# A nanobody against a Ramlibacter Hpt domain

The starting design is a 118-residue nanobody (VHH) set against the helices of an Hpt domain-containing protein from Ramlibacter. Every structure and binding effect described here is a computed prediction, not a measurement. Residues are numbered sequentially along each chain, without an antibody numbering scheme.

Target sequence: MTQLPPVVPGLDIERGLRQCGGRTPLYQALLRLYLQHSGGFGAELRGALARGDRAAAARMAHTLKGSSAQVGATRIEQLAAELESALRGQARVDDTLAQLAQLEPALSALLAALAPHLAPD

Starting nanobody: EVQLVESGGGLVQAGGSLRLSCAASGSSTRSGPGRWYRQAPGKQRELVASIFDFGGTAYVDSVKGRFTISRDNAENTLYLQMNSLKPEDTAVYYCWDWFSGGGRSDYWGQGTQVTVSS

Folding the sequences together gives this model.
């Protein structure tokens, strides 16, 4: 991949690049890691909720929030923050599953938008 | 409140090695990316290395192959192994880390000086 498009919905490229000191190859490396590691979030979170492990689910949401902030994935960062807050509070499982149902398609759309532009090597 | 304390800096000759450590005071679980930054005199702080919770790492090109970021979950400590040091690596090195809880999630260390003599 040689260049990101100037606009990727849900991704604040200027913020992500600024956090990398304007170094495009470093930013692209972080985006590749994000792509490689974020796609399983929904399945992993549902698994944690199914076994009643809210603490693990909250940590997963917190991790996604941080990774998303790092690359400038601002919509996913916000949805992950809301999910983390609900999981650390007393929200019902149904409400957290509804939040996940909003987050999953947004994450999938972002990752699908990034993948054609982030070839390995 | 979380405080990050860097250690392991110092004066070293070109070609030498140092290992920086970033220990968290206060017991919170790191849950997100960890980073090392550096700031040379008269320059802006720049990202040097990043590590994700799953172990994936990324580096600025000028340190690739020479520096290794790692994390020890048992010690709650972030590391930067710096090999084949060059005078251009002279800077104050800062850790940055992501913690769960509270309103603020990211924290910076106070910095440790690394000086590489030619």
């Amino acid at each position: 991949m040689t260049q990101l498009p100037p606009v990727v919905p849900g991704l604040d490229i200027e913020r992500g690049l600024r956090q990398c000191g304007g170094r495009t190859p470093l930013y692209q490396a972080l985006l590749r890691l994000y792509l490689q590691h974020s796609g399983g979030f929904g399945a992993e979170l549902r698994g944690a909720l199914a076994r009643g492990d809210r603490a693990a689910a909250a940590r997963m949401a917190h991790t996604l929030k941080g990774s998303s902030a790092q690359v400038g994935a601002t919509r996913i960062e916000q949805l992950a923050a809301e999910l983390e807050s609900a999981l650390r509070g007393q929200a019902r499982v149904d409400d957290t599953l509804a939040q996940l149902a909003q987050l999953e398609p947004a994450l999938s759309a972002l990752l699908a938008a990034l993948a054609p532009h982030l070839a390995p090597d | 409140e979380v405080q990050l304390v860097e250690s392991g800096g110092g004066l070293v000759q070109a070609g030498g090695s140092l290992r920086l450590s970033c220990a968290a005071s206060g017991s919170s679980t790191r849950s997100g990316p960890g980073r090392w930054y550096r700031q040379a005199p008269g320059k802006q702080r720049e990202l040097v290395a990043s590590i994700f919770d799953f172990g994936g790492t990324a580096y600025v090109d000028s340190v690739k192959g020479r520096f290794t970021i790692s994390r020890d979950n048992a010690e709650n400590t972030l590391y930067l192994q710096m090999n084949s040091l060059k005078p251009e690596d002279t800077a104050v090195y800062y850790c940055w880390d992501w913690f769960s809880g509270g309103g603020r999630s990211d924290y910076w260390g106070q910095g440790t000086q690394v000086t590489v003599s030619s």

The binder's CDR2 lies across a largely hydrophobic patch that includes target L30 and L33. Its CDR1 and CDR3 converge on target H62. From the framework, E46 forms a salt bridge with target R23, and L47 rests on target C20 and L26.

Each mutant carries one or two replacements in the binder and is compared with the parent, the best design up to that point.

## CDR2 and the tip of CDR3

We begin with D53->N in CDR2, where the aspartate lies against target T63 and hydrogen-bonds to it. Predicted affinity is diminished versus the parent, and the mutant has no reliable pose. Asparagine keeps the shape but drops the charge, which may matter in these surroundings.

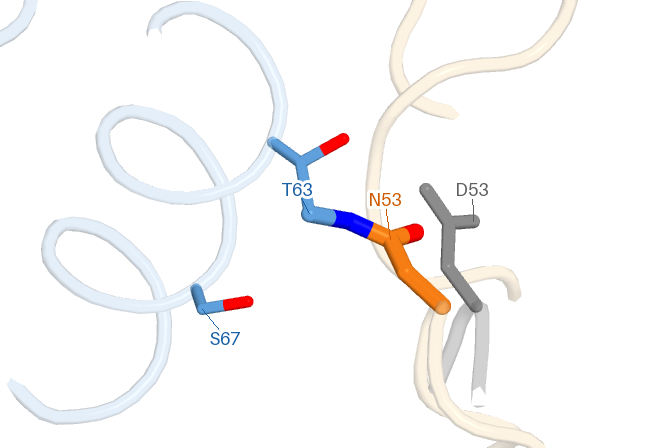
D53->N near target T63 and S67, with the old side chain gray, the new one orange and target residues blue. Here and below, any dashes link polar atoms that lie close in one sampled model; a bond that most other predictions lack is treated as absent in the text.

F52->V shrinks a CDR2 side chain that contacts target L30, L33, S67 and Q70. Bearing this replacement, the binder is predicted to bind less strongly. Its placement becomes uncertain, probably because valine cannot span the surface the ring covers.

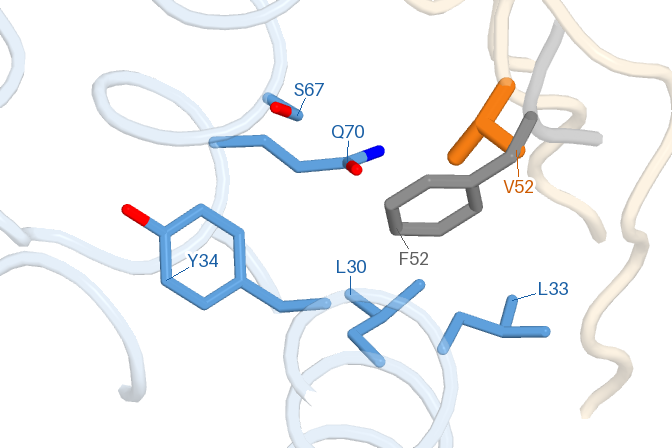
F52->V among target L30, L33, Y34, S67 and Q70.

S100->A removes a hydroxyl from CDR3, where the serine touches target H62 and shares a backbone hydrogen bond with it. In silico, this should lower affinity. No dependable pose emerges, and since alanine keeps the backbone groups, the contacts offer no clear explanation.

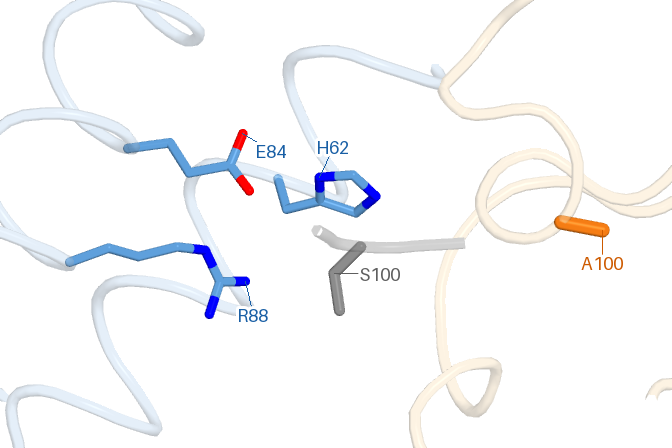
S100->A, laid onto the parent's pose, with target H62, E84 and R88.

The next mutant pairs D53->N, at the contact with target T63, with A58->V, where a CDR2 alanine sits on target L30. Modelled affinity falls below the parent's, and the binding mode is unresolved. D53->N is already unfavorable alone, so we learn little about the valine.

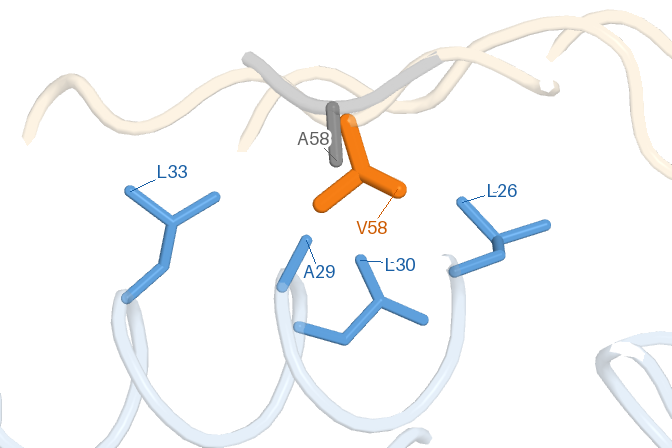
A58->V, laid onto the parent's pose, beside target L26, A29, L30 and L33.

## CDR1 and the neighboring loops

S31->T comes with Y59->S. In CDR1, S31 rests on target H62, makes a backbone hydrogen bond with it and also hydrogen-bonds to target T63; in CDR2, Y59 only grazes target L26. The mutant is expected to bind less strongly, and it cannot be placed with confidence. Either the added branch at 31 or the missing ring at 59 could be responsible.

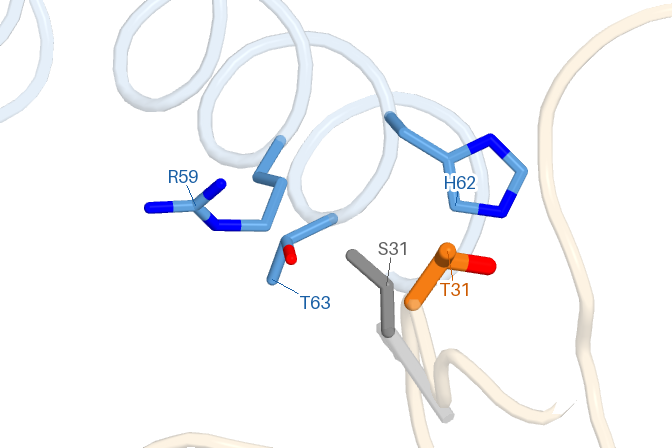
S31->T, laid onto the parent's pose, near target R59, H62 and T63.

A58->L enlarges the alanine that touches target L30. This should reduce affinity, according to the calculation, which finds no convincing pose. Leucine suits a hydrophobic surface chemically, but it may reach too far for this space.

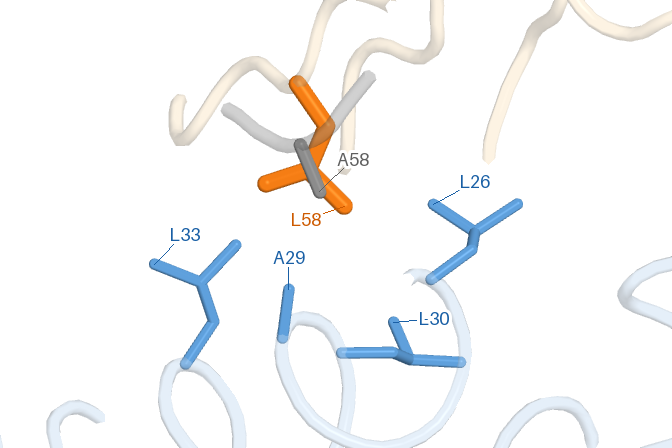
A58->L facing target L26, A29, L30 and L33.

Now take G32->N with F54->Q. The CDR1 glycine brushes target T63, while the CDR2 phenylalanine leans on target H37. Computed affinity is diminished, and the pose is in doubt. Losing glycine's flexibility or the aromatic surface could each be costly, and this mutant cannot separate them.

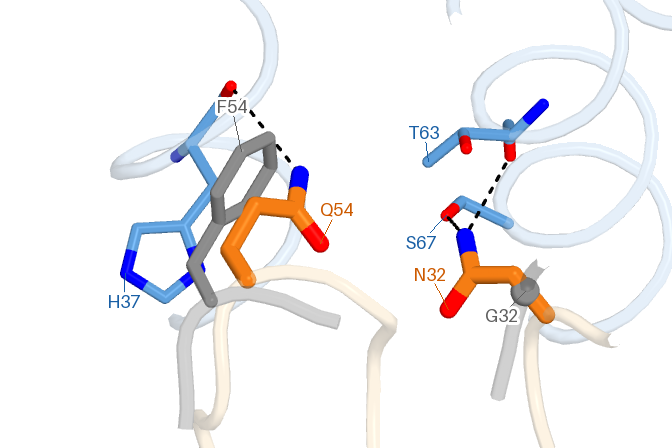
G32->N and F54->Q with target H37, T63 and S67.

F52->L changes the ring lying on target L30, L33, S67 and Q70 to an aliphatic side chain. The binder is predicted to hold the target less tightly, with no settled orientation. Taken with the valine result, this suggests that the site needs a broad, flat side chain as well as hydrophobicity.

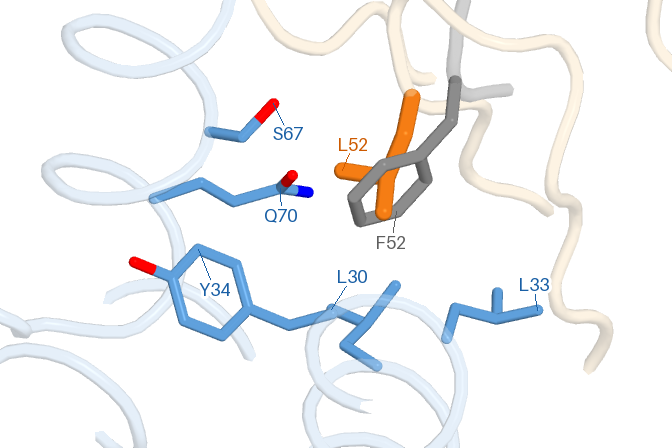
F52->L among target L30, L33, Y34, S67 and Q70.

S31->E and R35->Y alter the serine at target H62 and T63 and the CDR1 arginine that lies against target Q70. In silico, the pair should weaken binding. There is no trustworthy pose to show whether the long acid or the rigid ring is at fault.

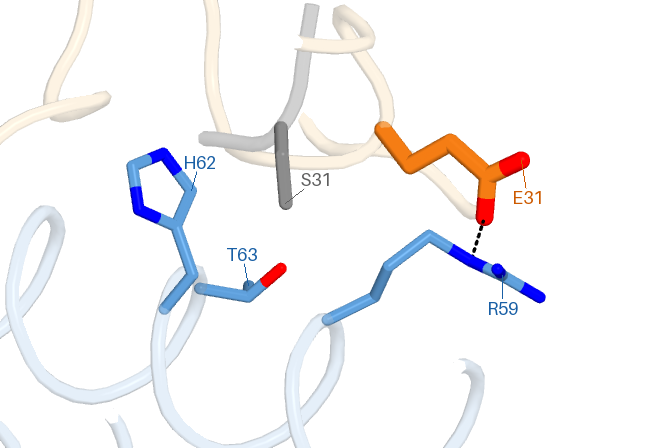
S31->E near target R59, H62 and T63.

W98->Q replaces a CDR3 tryptophan that covers target H62, K65 and G66 and makes hydrogen bonds to H62, including its backbone. Predicted affinity drops, and the complex is poorly defined. Glutamine can still donate hydrogen bonds, but probably cannot match the indole's coverage of the helix beside a glycine.

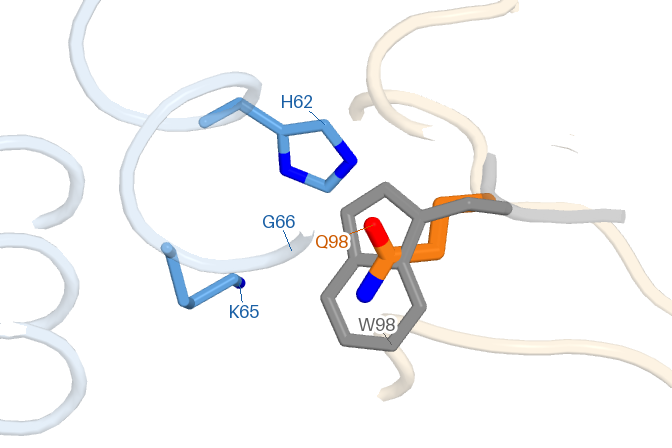
W98->Q against target H62, K65 and G66.

## The histidine site and the leucine patch

S31->D puts a short acid in place of the serine that contacts target H62 and T63. With it, the binder is predicted to bind far more strongly, and this mutant becomes the parent.

D31 keeps the packing and backbone hydrogen bond with target H62 but gives up the bond to T63. Elsewhere, binder R35 gains a hydrogen bond to the backbone of target Q70, F52 reaches target V71, and F54 meets target T63. Binder W98 loses a hydrogen bond to target H62, and S100 loses its contacts there. A carboxylate is a reasonable partner for histidine, but these scattered changes suggest that the benefit comes partly from reseating the whole binder.

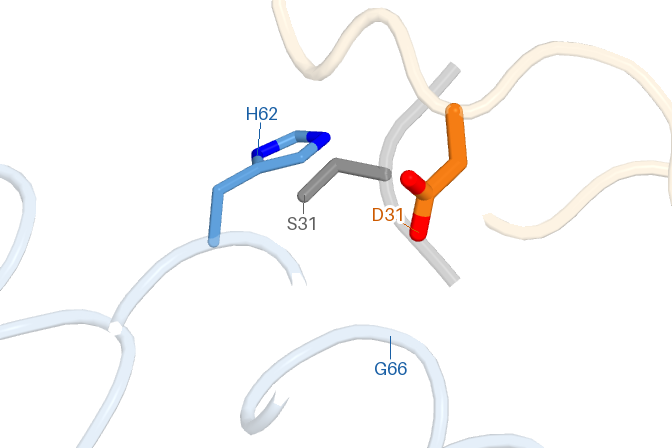
S31->D near target H62 and G66, with the old binder laid onto the new pose.

A58->Y places an aromatic ring where alanine meets target L30. The calculation points to much lower affinity and yields no credible pose. As with leucine, excess size is the likely difficulty.

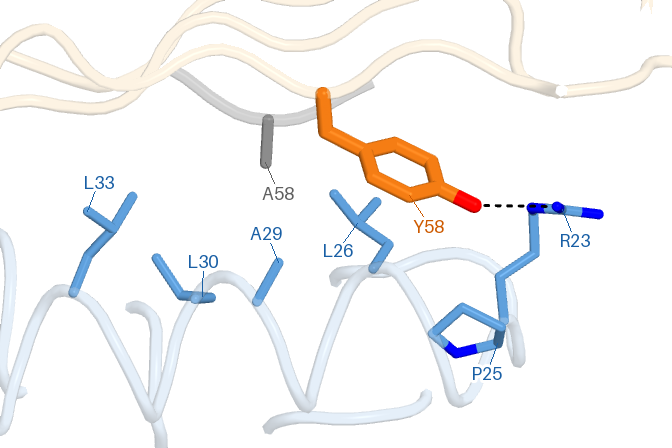
A58->Y with target R23, P25, L26, A29, L30 and L33.

A58->V, this time alone, adds two methyl groups at the same contact with target L30. Predicted affinity improves over the parent, so V58 is carried forward alongside D31. The valine touches target L26 and A29 as well as L30. It appears to fill a shallow hydrophobic space that leucine and tyrosine overfill. Its earlier test included D53->N and lacked D31, either of which could have hidden the benefit.

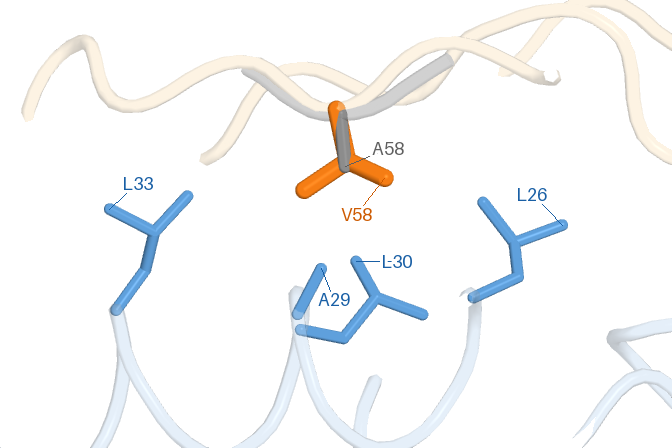
A58->V beside target L26, A29, L30 and L33.

D53->N is now tested on this parent, where the aspartate still touches and hydrogen-bonds to target T63. The binder is expected to bind far less strongly, and its pose is again unreliable. D31 and V58 are evidently not enough to accommodate the neutral amide.

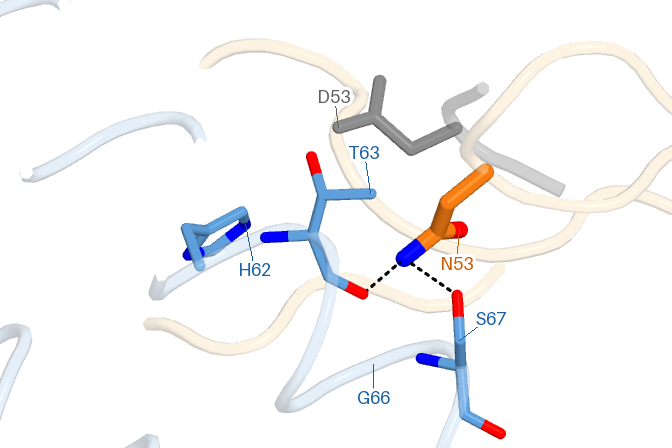
D53->N near target H62, T63, G66 and S67.

D31->S restores the original serine and is paired with F99->L in CDR3. In the parent, D31 rests on target H62 and F99 just reaches target E77. In silico, the pair should lower affinity. S31 now only skims target G66, and L99 has no persistent contact. The result fits a preference for aspartate at 31, though the leucine may contribute.

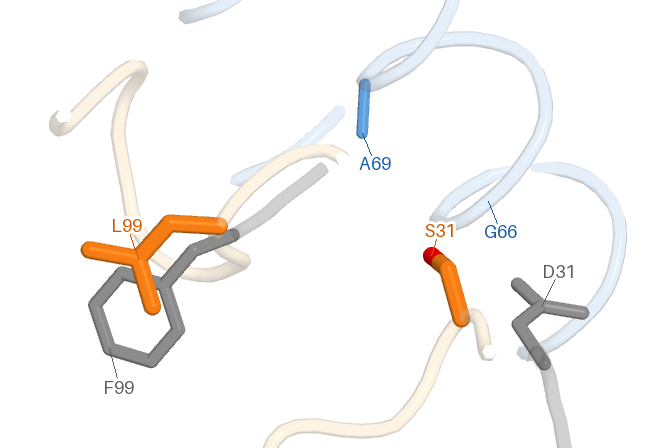
D31->S and F99->L with target G66 and A69, the old binder laid onto the new pose.

## The CDR2 turn and the flank of CDR1

F54->Y adds a hydroxyl to a ring that now nestles among target L33, H37, T63 and S67. Modelled affinity is sharply diminished, with no secure pose. The site may have neither room nor a hydrogen-bonding partner for the hydroxyl.

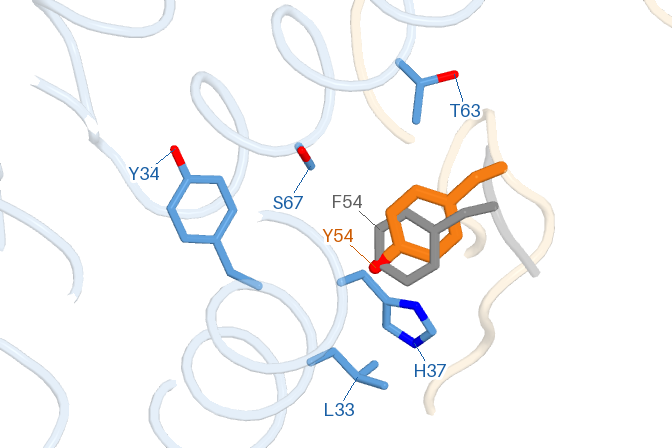
F54->Y among target L33, Y34, H37, T63 and S67.

T29->K changes a CDR1 residue with no lasting target contact. The binder is predicted to bind with about the same strength, and the parent stays. Binder R35 picks up a hydrogen bond to target Q19, but the lysine itself stays clear of the target, which probably explains the tolerance.

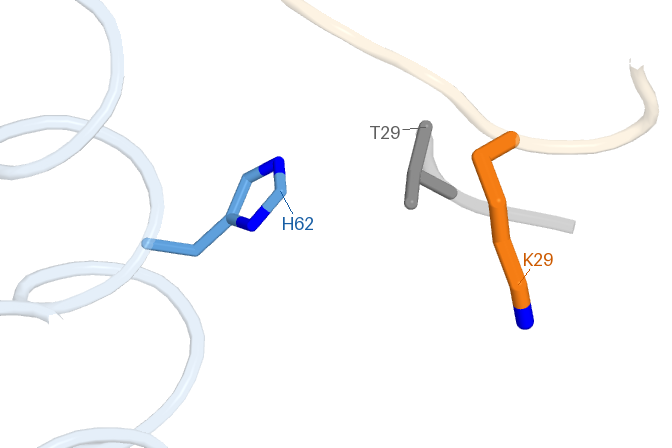
T29->K with target H62.

F54->V shortens the side chain that contacts target L33, H37, T63 and S67. In silico, this should lower affinity greatly, and no clear binding mode remains. Valine likely leaves the site underfilled. With the tyrosine result, this suggests a close fit around phenylalanine.

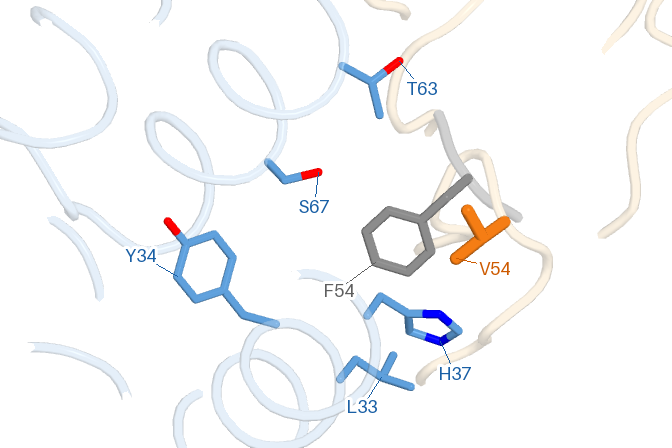
F54->V among target L33, Y34, H37, T63 and S67.

R30->I is combined with D53->N. The CDR1 arginine has no stable contact, while D53 lies on target T63 and hydrogen-bonds to it. Predicted affinity improves over the parent, and both replacements are kept.

I30 lightly touches target H62, K65 and G66, and N53 stays against target T63, bonding to its backbone. Binder W96 gains contact with target Q19, while S50 loses its hydrogen bond to target Q70. Because D53->N alone is strongly unfavorable on this same parent, R30->I makes the difference in its presence. The isoleucine's faint contacts hardly explain that; removing a positive and a negative charge together may preserve a balance between the loops. R30->I is never tested alone, so we cannot say whether N53 helps.

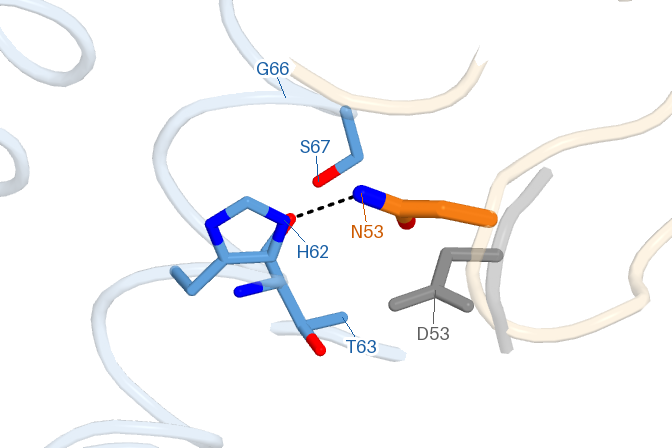
D53->N, from the mutant that also carries R30->I, near target H62, T63, G66 and S67.

## The interface as a whole

The best design carries R30->I, S31->D, D53->N and A58->V. It is predicted to bind far more strongly than the start, and its modelled interface is confident.

Final nanobody: EVQLVESGGGLVQAGGSLRLSCAASGSSTIDGPGRWYRQAPGKQRELVASIFNFGGTVYVDSVKGRFTISRDNAENTLYLQMNSLKPEDTAVYYCWDWFSGGGRSDYWGQGTQVTVSS

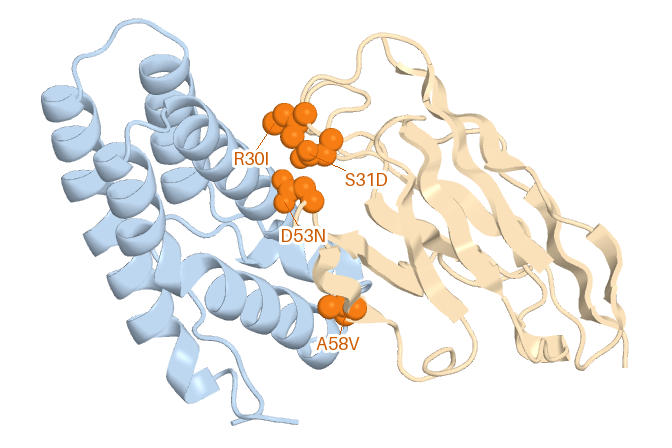
The final complex, with the target pale blue, the binder pale orange and side chains that differ from the start as orange spheres.

The predictions favor closely fitted hydrophobic side chains in CDR2. Binder F52 covers target L30, L33, Y34, S67, Q70 and V71, and F54 sits among target L33, H37, T63 and S67. Position 58 is best served by a compact valine against target A29 and L30. In CDR3, tryptophan is preferred to glutamine at 98, and it ends up on target A69.

Among the polar positions, the predictions favor aspartate at binder 31, which hydrogen-bonds to target H62 in the final model. Position 53 carries a short polar side chain against target T63, with asparagine favored only in company with I30. Around this core, binder R35 and Y37 bond to the backbones of target Q70 and Q19, E46 pairs with target R23, and L47 covers target C20 and L26, though none of these is tested singly. Binder R104 lies near target R15, a possible repulsion that remains unexplored.

The predictions argue against shrinking the rings at 52, 54 or 98, adding a hydroxyl at 54, putting a long or bulky side chain at 58, or removing the hydroxyl at 100 or the charge at 53 in isolation.